Mutating a nanobody against an Aeromonas CHAD domain-containing protein

The nanobody covered a patch of helices and loops on its target, a CHAD domain-containing protein from Aeromonas. The surface combined a proline-containing loop with exposed aromatic side chains and charged neighbours. All structures and binding outcomes described here were computed, not measured.

Target sequence: MEHERDVILAFSQATVHLRQGADEEAVHGYRIAGRRVLSLLALWRPLIYEPRLERQLASAIKALSALRDAQVHALHFGDKAGTQSAVPVPELESALLAWWLRREEWGRQPQLARFYAMSLGAGLLERLDVDGPLALRQWHALRLAVKAGRYGVELLVSQGDAPLGWLAELCEWQELLGQLQDRRQWRRRLALEGELGTADKLATQLTQRQRQLERRRPVLRELAVRMAQRGG

Starting nanobody: QVQLVESGGGLVQPGGSLRLSCVDSRSISNVYTMNWYRQAPGKERELVAALNNKGLTAYADSVKGRFTISRDNAKNTVYLQMRDLKPEDTAVYYCNLVRAGSKMGGPWGQGTQVTVSS

Modelled complex:
């Protein structure tokens, strides 16, 4: 309970900081604190289901990714340092306070960690149990599920409710899938810019990487089964 | 206005069985998570069993292997089958139905008393 309160408080502090200015430190802090709140909301989802709050928070984090891309672009072209874009910071404080008061009414519910791990594992299996090789869109969907799993398992590990090895495996997969996604987006941009020869070379590399990841897909599936079984 | 009614409680001897029922005035086919929790005098709420819309179940360690949560969508009913009851299972049992888009926790019934006498 004290750690969960600290997650909420850290987000409140990050919100105040971001409202004072959207510099790199404020944006970074808000994104981290927001993802930790999303994991906390997901842990409690069987008892407290607030999908609008979850969507509003996820959207706010996503909007800051767009702001950071614009800031990096401005710095790359030598634009004036300190140029800032205003980004509306959503007012989530009342909804989070209401959520926290409902969370406090439940007290300690240790079985939620088991349910959450099973749910994360099931979400991975849903993306992994596809006939034949995964298409690039399906690898992207798996990447999002692995990212959610990594943050969720990080929360469980911090509470002593999951093995550290699960986090290590998910972090490795998050990186591998991120590298695949980066190359997919790079290939698309090169093709749109008319650099078709370079885009074709990336397409060949993407196929090779997909084959390599397909050979490893059973390893990730085994982890997802262990998470869903809770026997572990 | 949503109304939720728990029933099936009563007085049983240790080792006995009961089946609790939870009936909602609305369809349960769109419920995200179905929960049973209990509260004994002077104790905090304890989540006993959960069933989500994909069939995933979880149980408190104190009841695992003895209790089974299930549903019947045609009857808008959620069940808690309790076997091998023990005195520590004595409590008021409540059903909680969590729906997508709900801004409040599920509707609260008055609960159903389960008493396991030694």
């Amino acid at each position: 309970m004290e750690h969960e309160r600290d997650v909420i408080l850290a987000f409140s502090q990050a919100t105040v900081h971001l409202r004072q200015g959207a510099d790199e430190e404020a944006v970074h802090g808000y994104r981290i604190a927001g993802r930790r709140v999303l994991s906390l909301l997901a842990l409690w989802r069987p008892l407290i289901y607030e999908p609008r709050l979850e969507r509003q928070l996820a959207s706010a984090i996503k909007a800051l990714s767009a702001l950071r891309d614009a800031q990096v672009h401005a710095l790359h072209f030598g634009d004036k340092a300190g140029t800032q874009s205003a980004v509306p910071v959503p007012e989530l404080e009342s909804a989070l306070l209401a959520w926290w008061l409902r969370r406090e009414e439940w007290g300690r519910q240790p079985q939620l960690a088991r349910f959450y791990a099973m749910s994360l594992g099931a979400g991975l299996l849903e993306r992994l149990d596809v006939d034949g090789p995964l298409a690039l869109r399906q690898w992207h969907a798996l990447r999002l599920a692995v990212k959610a799993g990594r943050y969720g398992v990080e929360l469980l590990v911090s509470q002593g409710d999951a093995p550290l090895g699960w986090l290590a495996e998910l972090c490795e997969w998050q990186e591998l899938l991120g590298q695949l996604q980066d190359r997919r987006q790079w290939r698309r941009r090169l093709a749109l810019e008319g650099e078709l020869g370079t885009a074709d070379k990336l397409a060949t590399q993407l196929t090779q990487r997909q084959r390599q990841l397909e050979r490893r897909r059973p390893v990730l599936r085994e982890l997802a089964v262990r998470m869903a079984q809770r026997g572990g | 206005q949503v109304q939720l009614v728990e029933s099936g409680g009563g007085l049983v001897q240790p080792g006995g069985s009961l089946r609790l029922s939870c009936v909602d005035s609305r369809s349960i086919s769109n419920v995200y998570t179905m929960n049973w929790y209990r509260q004994a005098p002077g104790k905090e709420r304890e989540l006993v069993a959960a069933l989500n819309n994909k069939g995933l179940t979880a149980y408190a360690d104190s009841v695992k292997g003895r209790f089974t949560i299930s549903r019947d969508n045609a009857k808008n009913t959620v069940y808690l089958q309790m076997r091998d009851l023990k005195p520590e299972d004595t409590a008021v049992y409540y059903c909680n139905l969590v729906r997508a888009g709900s801004k409040m926790g599920g509707p609260w019934g008055q609960g159903t008393q389960v008493t396991v006498s030694s």

Numbering runs sequentially along each chain, without an antibody numbering scheme. At the start, the binder's CDR1 and CDR3 loops met the target's Arg45 to Tyr49, CDR2 lay over the target's Phe115, Met118 and Ser119, and the framework reached the target's Trp106, Gln109 and Gln111. Each variant added mutations to the working design, the best so far, and was compared with it.

The first variant combined A100S and S102R in CDR3. The binder's Ala100 rested against the target's Tyr49, while Ser102 grazed Tyr49 and Glu50. The modelled interaction became much weaker, with no reliable pose. A hydroxyl may have suited the aromatic contact less well than alanine's methyl, but the two mutations could not be judged separately.

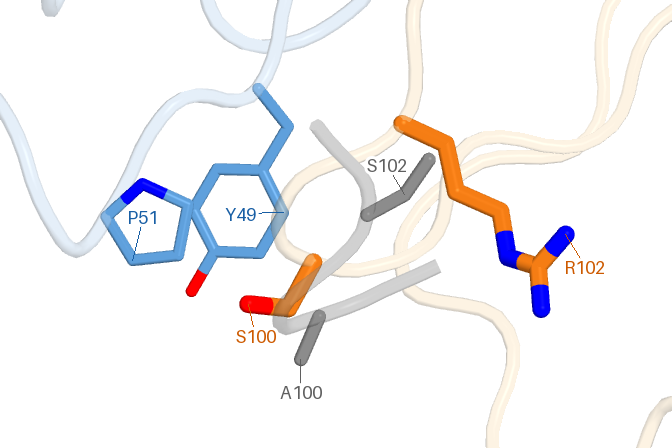
A100S and S102R overlaid on the earlier pose near Tyr49 and Pro51, with old side chains gray, new ones orange and target residues blue. Throughout, dashed lines are the polar contacts of just the one model drawn; a bond that most other predictions lack is treated as absent in the text.

Next came Y59R in CDR2 and S102K. The binder's Tyr59 had only brushed the target's Gln111 and Arg114, and Ser102 lay at the edge of the target's loop. Predicted binding fell sharply, and the nanobody's placement became uncertain. Positive charge near the target's Arg114 was one possible cause.

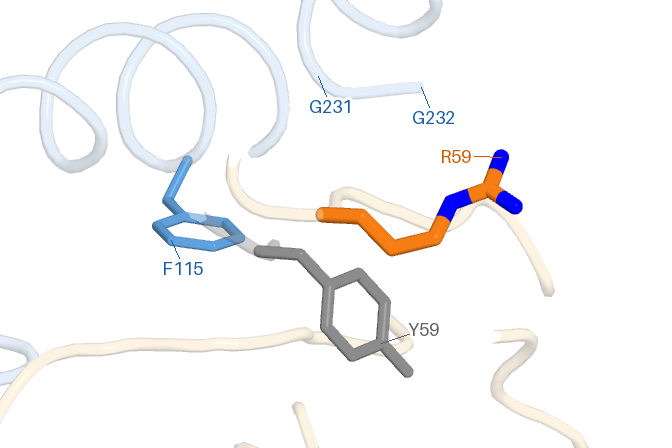
Y59R with the target's Phe115, Gly231 and Gly232.

T33S and L56Y altered two packing residues: the binder's Thr33, on the target's Pro46, and Leu56, on its Phe115, Met118 and Ser119. The result was a far weaker modelled interaction without a dependable pose. Serine removed a methyl group, while tyrosine may have been too long and rigid for leucine's place.

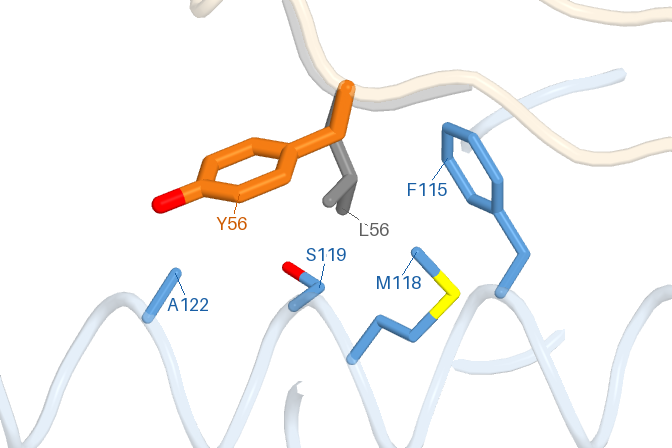
L56Y overlaid on the earlier pose, beside the target's Phe115, Met118, Ser119 and Ala122.

L56F changed the same leucine, together with G105E at a CDR3 glycine that skimmed the target's Arg102. The modelled interaction weakened greatly, and no convincing arrangement emerged. Both aromatic replacements at position 56 had now accompanied large losses, suggesting limited room, although neither was tested alone.

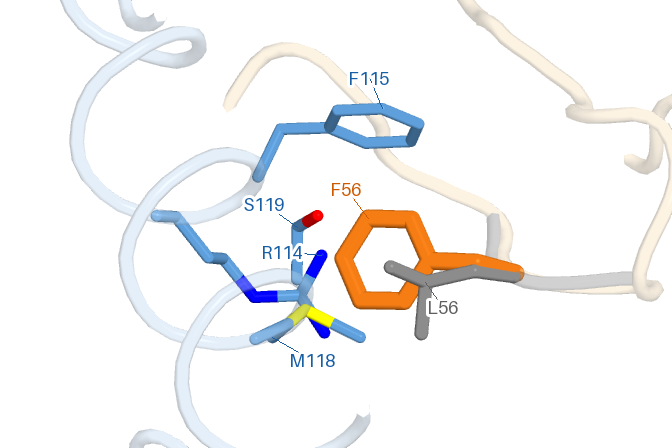
L56F overlaid on the earlier pose, beside the target's Arg114, Phe115, Met118 and Ser119.

Another variant carried G101S and K103G in CDR3. The binder's Gly101 lightly touched the target's Tyr49 and Pro51, and Lys103 had no consistent partner. Predicted binding was much weaker, with the pose unresolved. Such sparse contacts explained little, but moving a glycine could have changed the shapes available to the loop.

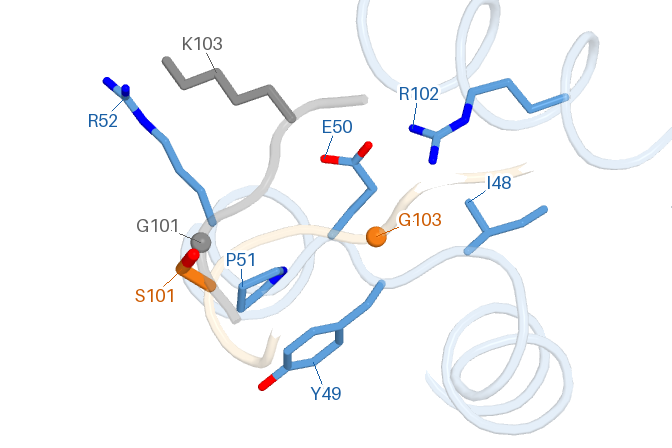
G101S and K103G overlaid on the earlier pose, near the target's Ile48 to Arg52 and Arg102.

R99I and G105R replaced CDR3 residues in marginal contact with the target's Tyr49 and Arg102, respectively. A large weakening of the modelled interaction followed, leaving no trustworthy pose. Since side chains of either charge at position 105 had accompanied losses, glycine's flexibility may have mattered more than charge.

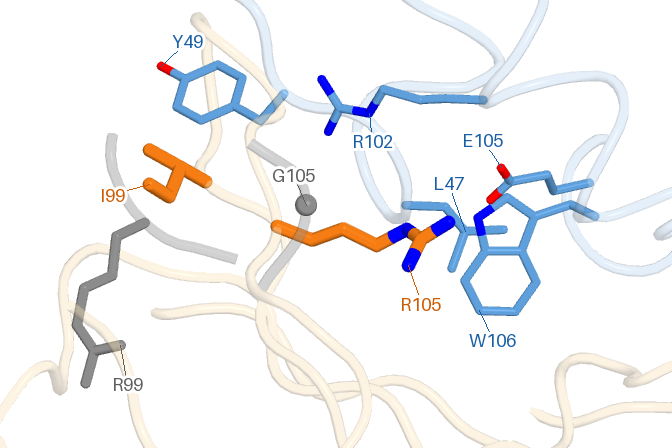
R99I and G105R overlaid on the earlier pose, near the target's Leu47, Tyr49, Arg102, Glu105 and Trp106.

Y32N in CDR1 was then paired with S102R. The binder's Tyr32 lay against the target's Arg45 and Tyr49, and Ser102 grazed Tyr49 and Glu50. The modelled interaction got stronger, and this variant became the working design. Asn32 kept the Tyr49 contact, while the new arginine only brushed the target's Glu50 and Arg102. In the framework, the binder's Arg45 gained a salt bridge and a backbone hydrogen bond with the target's Glu105. Removing a bulky ring may have let the nanobody settle differently, though neither mutation was isolated. Arginine at position 102 could evidently be accommodated, which cast more suspicion on A100S in the first variant.

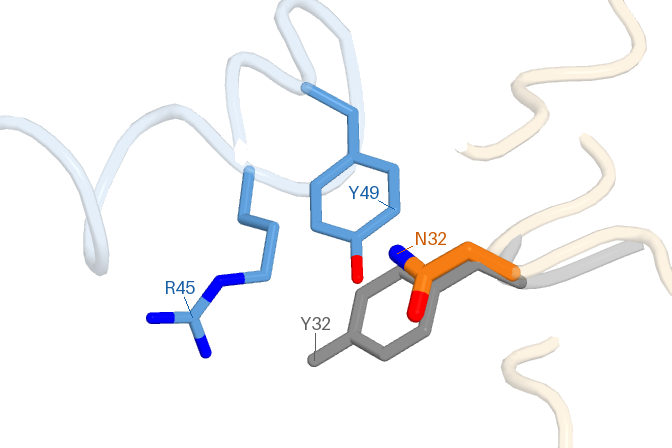
Y32N with the target's Arg45 and Tyr49.

On this background, V98D and A100L changed CDR3's nonpolar contacts. The binder's Val98 sat on the target's Leu47 and Tyr49, and Ala100 on Tyr49. The modelled interaction grew far weaker and lacked a credible pose. Burying aspartate against nonpolar groups would cost it favourable contacts with water, and leucine may have crowded alanine's site.

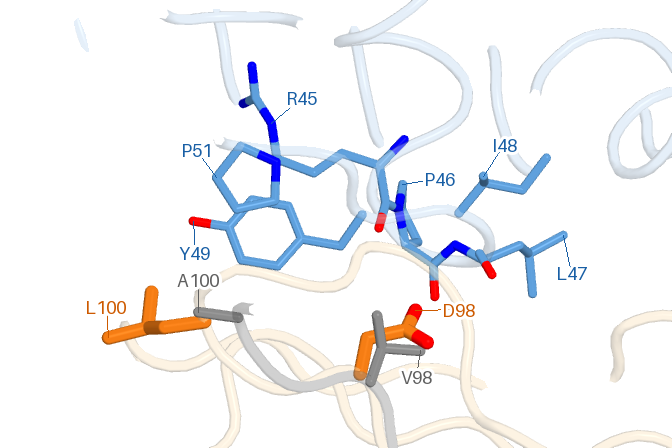
V98D and A100L overlaid on the earlier pose, against the target's Arg45 to Tyr49 and Pro51.

T33S returned with T57W. The binder's Thr33 contacted the target's Pro46, whereas Thr57 in CDR2 hardly reached Phe115 and Met118. Predicted binding weakened. Ser33 still met Pro46, and Trp57 made only glancing contacts, now including the target's Gly232. The binder's Asn32 gained a hydrogen bond to the target's Arg45 backbone, and Trp108 met the target's Trp106. However, the binder's Leu56 left the target's Met118, and Lys54 lost a salt bridge with the target's Glu126. The large indole may have disturbed CDR2 without adding useful packing.

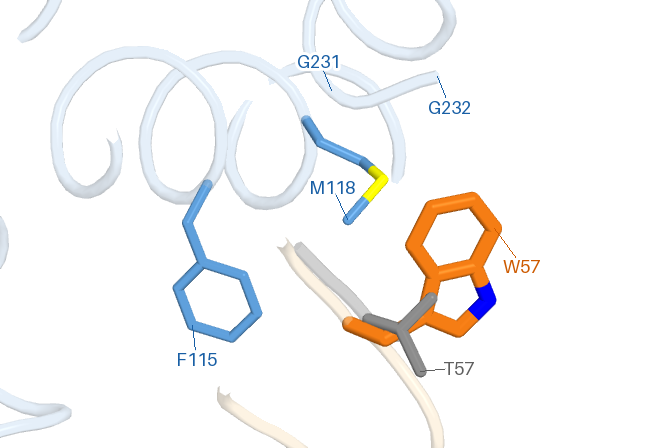
T57W with the target's Phe115, Met118, Gly231 and Gly232.

Y59N and V98S put small polar residues in place of the binder's Tyr59, on the fringe of the target's Gln111 and Arg114, and Val98, on its Leu47 and Tyr49. The modelled interaction was much weaker, and the pose was doubtful. As with V98D, losing valine's nonpolar surface was a plausible cause.

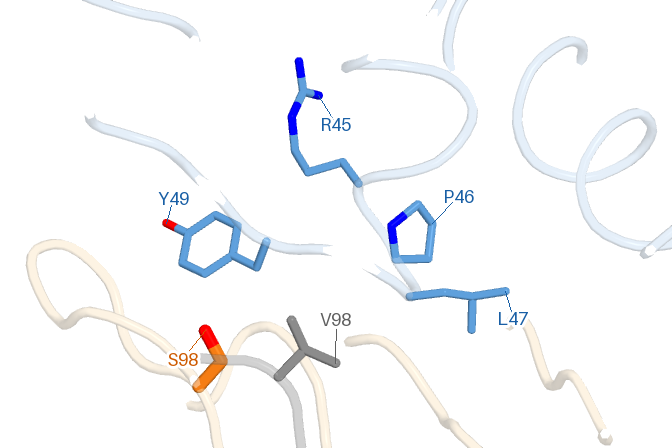
V98S with the target's Arg45, Pro46, Leu47 and Tyr49.

N32G removed the side chain touching the target's Tyr49, while L56I reshaped the one on its Phe115, Met118 and Ser119. The modelled interaction stayed about the same, so the working design was kept. Gly32 had no lasting contact, the binder's Ala100 left Tyr49, and Ile56 retained only Phe115 and Met118. Gains elsewhere may have compensated: the binder's Thr33 reached Phe115, Asn52 hydrogen-bonded to Ser119, and Asn96 bonded to the target's Pro46 backbone.

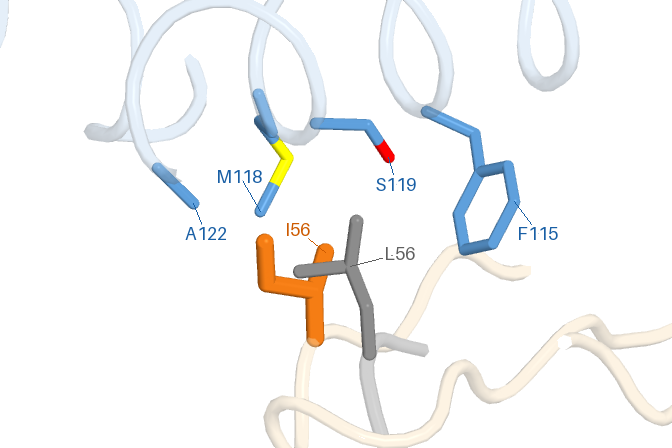
L56I with the target's Phe115, Met118, Ser119 and Ala122.

L56I was also tried with Y59W, changing the same leucine and the tyrosine that skirted the target's Gln111 and Arg114. This time the modelled interaction got weaker. Ile56 lay on the target's Phe115, Met118 and Ala122, and Trp59 made a backbone hydrogen bond to Arg114. The binder's Thr33, Asn35 and Asn96 gained contacts, but both Asn32 and Ala100 lost the target's Tyr49. Because isoleucine had been tolerated alongside N32G, tryptophan was the likelier burden, perhaps by shifting the pose.

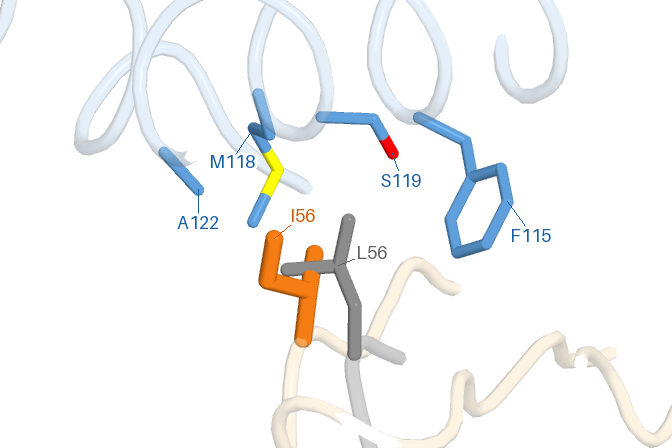
L56I, from the variant with Y59W, beside the target's Phe115, Met118, Ser119 and Ala122.

R99K and G101P changed two CDR3 residues that just reached the target's Tyr49 and Pro51, respectively. Predicted binding dropped steeply, with no secure placement. Lysine preserved the charge, whereas proline restricts the backbone and lacks an amide hydrogen, making it the more likely disruption.

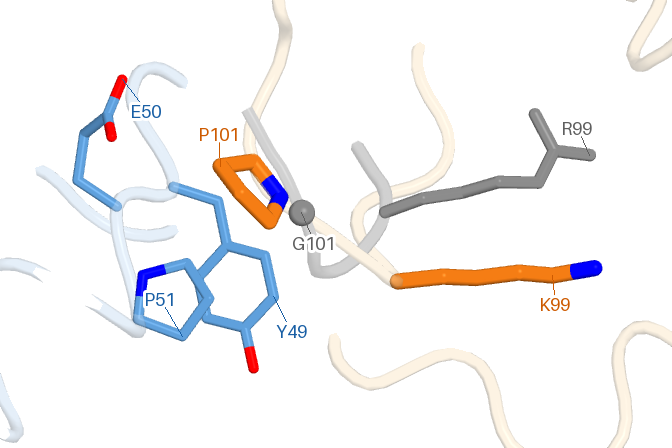
R99K and G101P with the target's Tyr49, Glu50 and Pro51.

A58F and Y59F placed adjacent phenylalanines in CDR2. The binder's Ala58 had contacted the target's Phe115, and Tyr59 had grazed Gln111 and Arg114. The modelled interaction strengthened, and both mutations entered the working design. Phe58 spread across the target's Gln111, Arg114 and Phe115, while Phe59 merely brushed Gly231. New hydrogen bonds joined the binder's Asn32 to the target's Arg45 backbone and the binder's Tyr37 to the target's Gln109, and the binder's Lys64 met the target's Gly232. These accompanied the loss of the binder Arg45's contacts with the target's Glu105 and Trp106. Phe58 plausibly filled space that alanine had left open, though its contribution was not isolated.

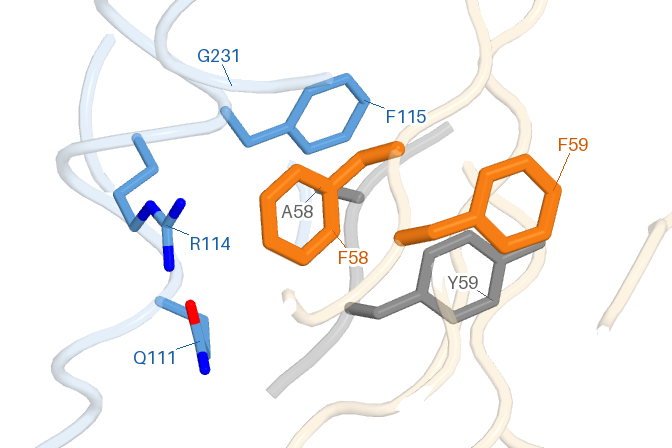
A58F and Y59F with the target's Gln111, Arg114, Phe115 and Gly231.

N32D and R99M followed. The binder's Asn32 now bonded to the target's Arg45 backbone and touched Tyr49, which Arg99 only skimmed. The modelled interaction became far weaker, with no reliable pose. Aspartate cannot donate asparagine's side-chain hydrogen bond, but glycine had earlier been tolerated there, so the added negative charge or the loss of Arg99 may have mattered more.

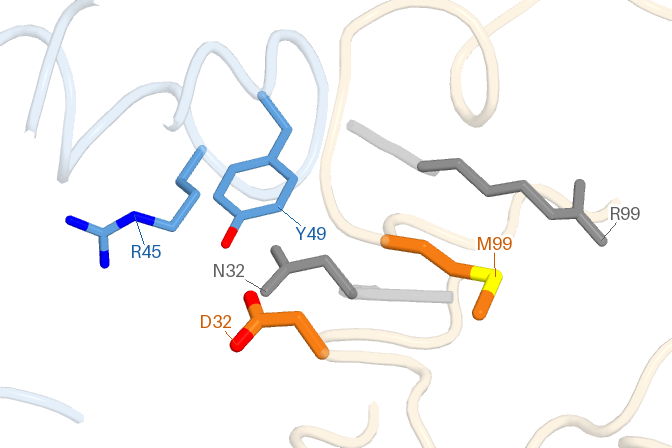
N32D and R99M with the target's Arg45 and Tyr49.

A100Y and G101H enlarged two small CDR3 residues. The binder's Ala100 nestled against the target's Tyr49 and Pro51, while Gly101 made backbone hydrogen bonds with the target's Tyr49 and Arg102. Predicted binding weakened severely, and no pose was convincing. Two rings probably prevented the close approach those bonds required.

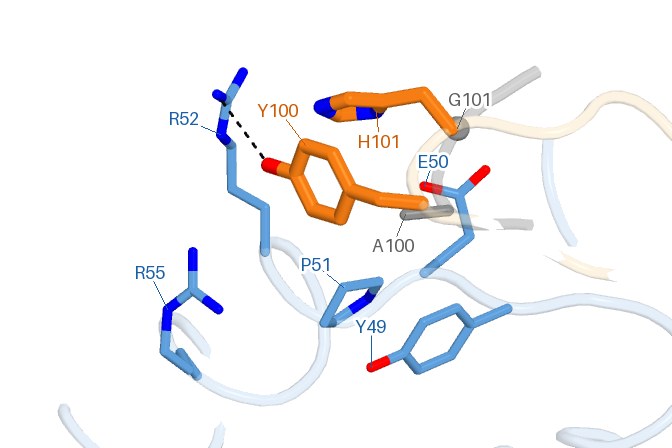
A100Y and G101H with the target's Tyr49, Glu50, Pro51, Arg52 and Arg55.

The best design overall carried Y32N, A58F, Y59F and S102R. Its modelled interaction was far stronger than that of the starting nanobody, although the predicted interface was only moderately certain.

Final nanobody: QVQLVESGGGLVQPGGSLRLSCVDSRSISNVNTMNWYRQAPGKERELVAALNNKGLTFFADSVKGRFTISRDNAKNTVYLQMRDLKPEDTAVYYCNLVRAGRKMGGPWGQGTQVTVSS

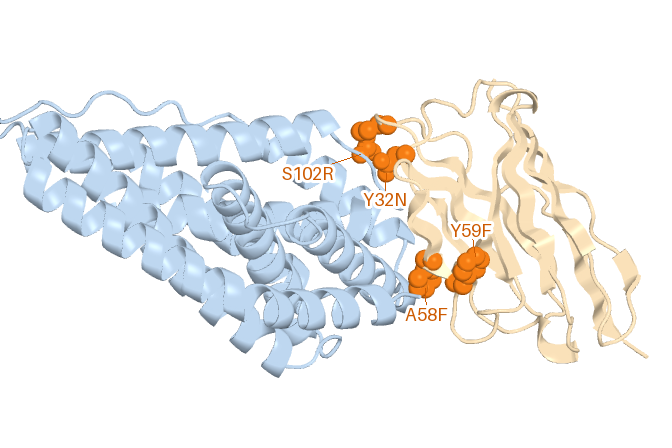
The final complex, with the target pale blue, the binder pale orange and side chains differing from the start as orange spheres.

The predictions favoured a close fit against the target's loop from Pro46 to Pro51: nonpolar Val98, small Ala100 and flexible Gly101 on the binder, with Thr33 on Pro46 and Asn32 and Asn35 hydrogen-bonding to the target's backbone. Around the target's Phe115, they favoured an aliphatic residue at binder position 56 and phenylalanine at 58, with the binder's Asp61 forming a salt bridge to the target's Arg114. The binder's framework aromatics Tyr37 and Trp108 covered the target's Trp106. The binder's Arg102 sat near the like-charged target Arg102, so it was not clearly an asset.

Because mutations came in pairs, the cautions were provisional. The predictions argued against rings at binder position 56, tryptophan at 57 or 59, polar residues at 59 or 98, aspartate at 32, and replacing Arg99, Ala100, Gly101 or Gly105.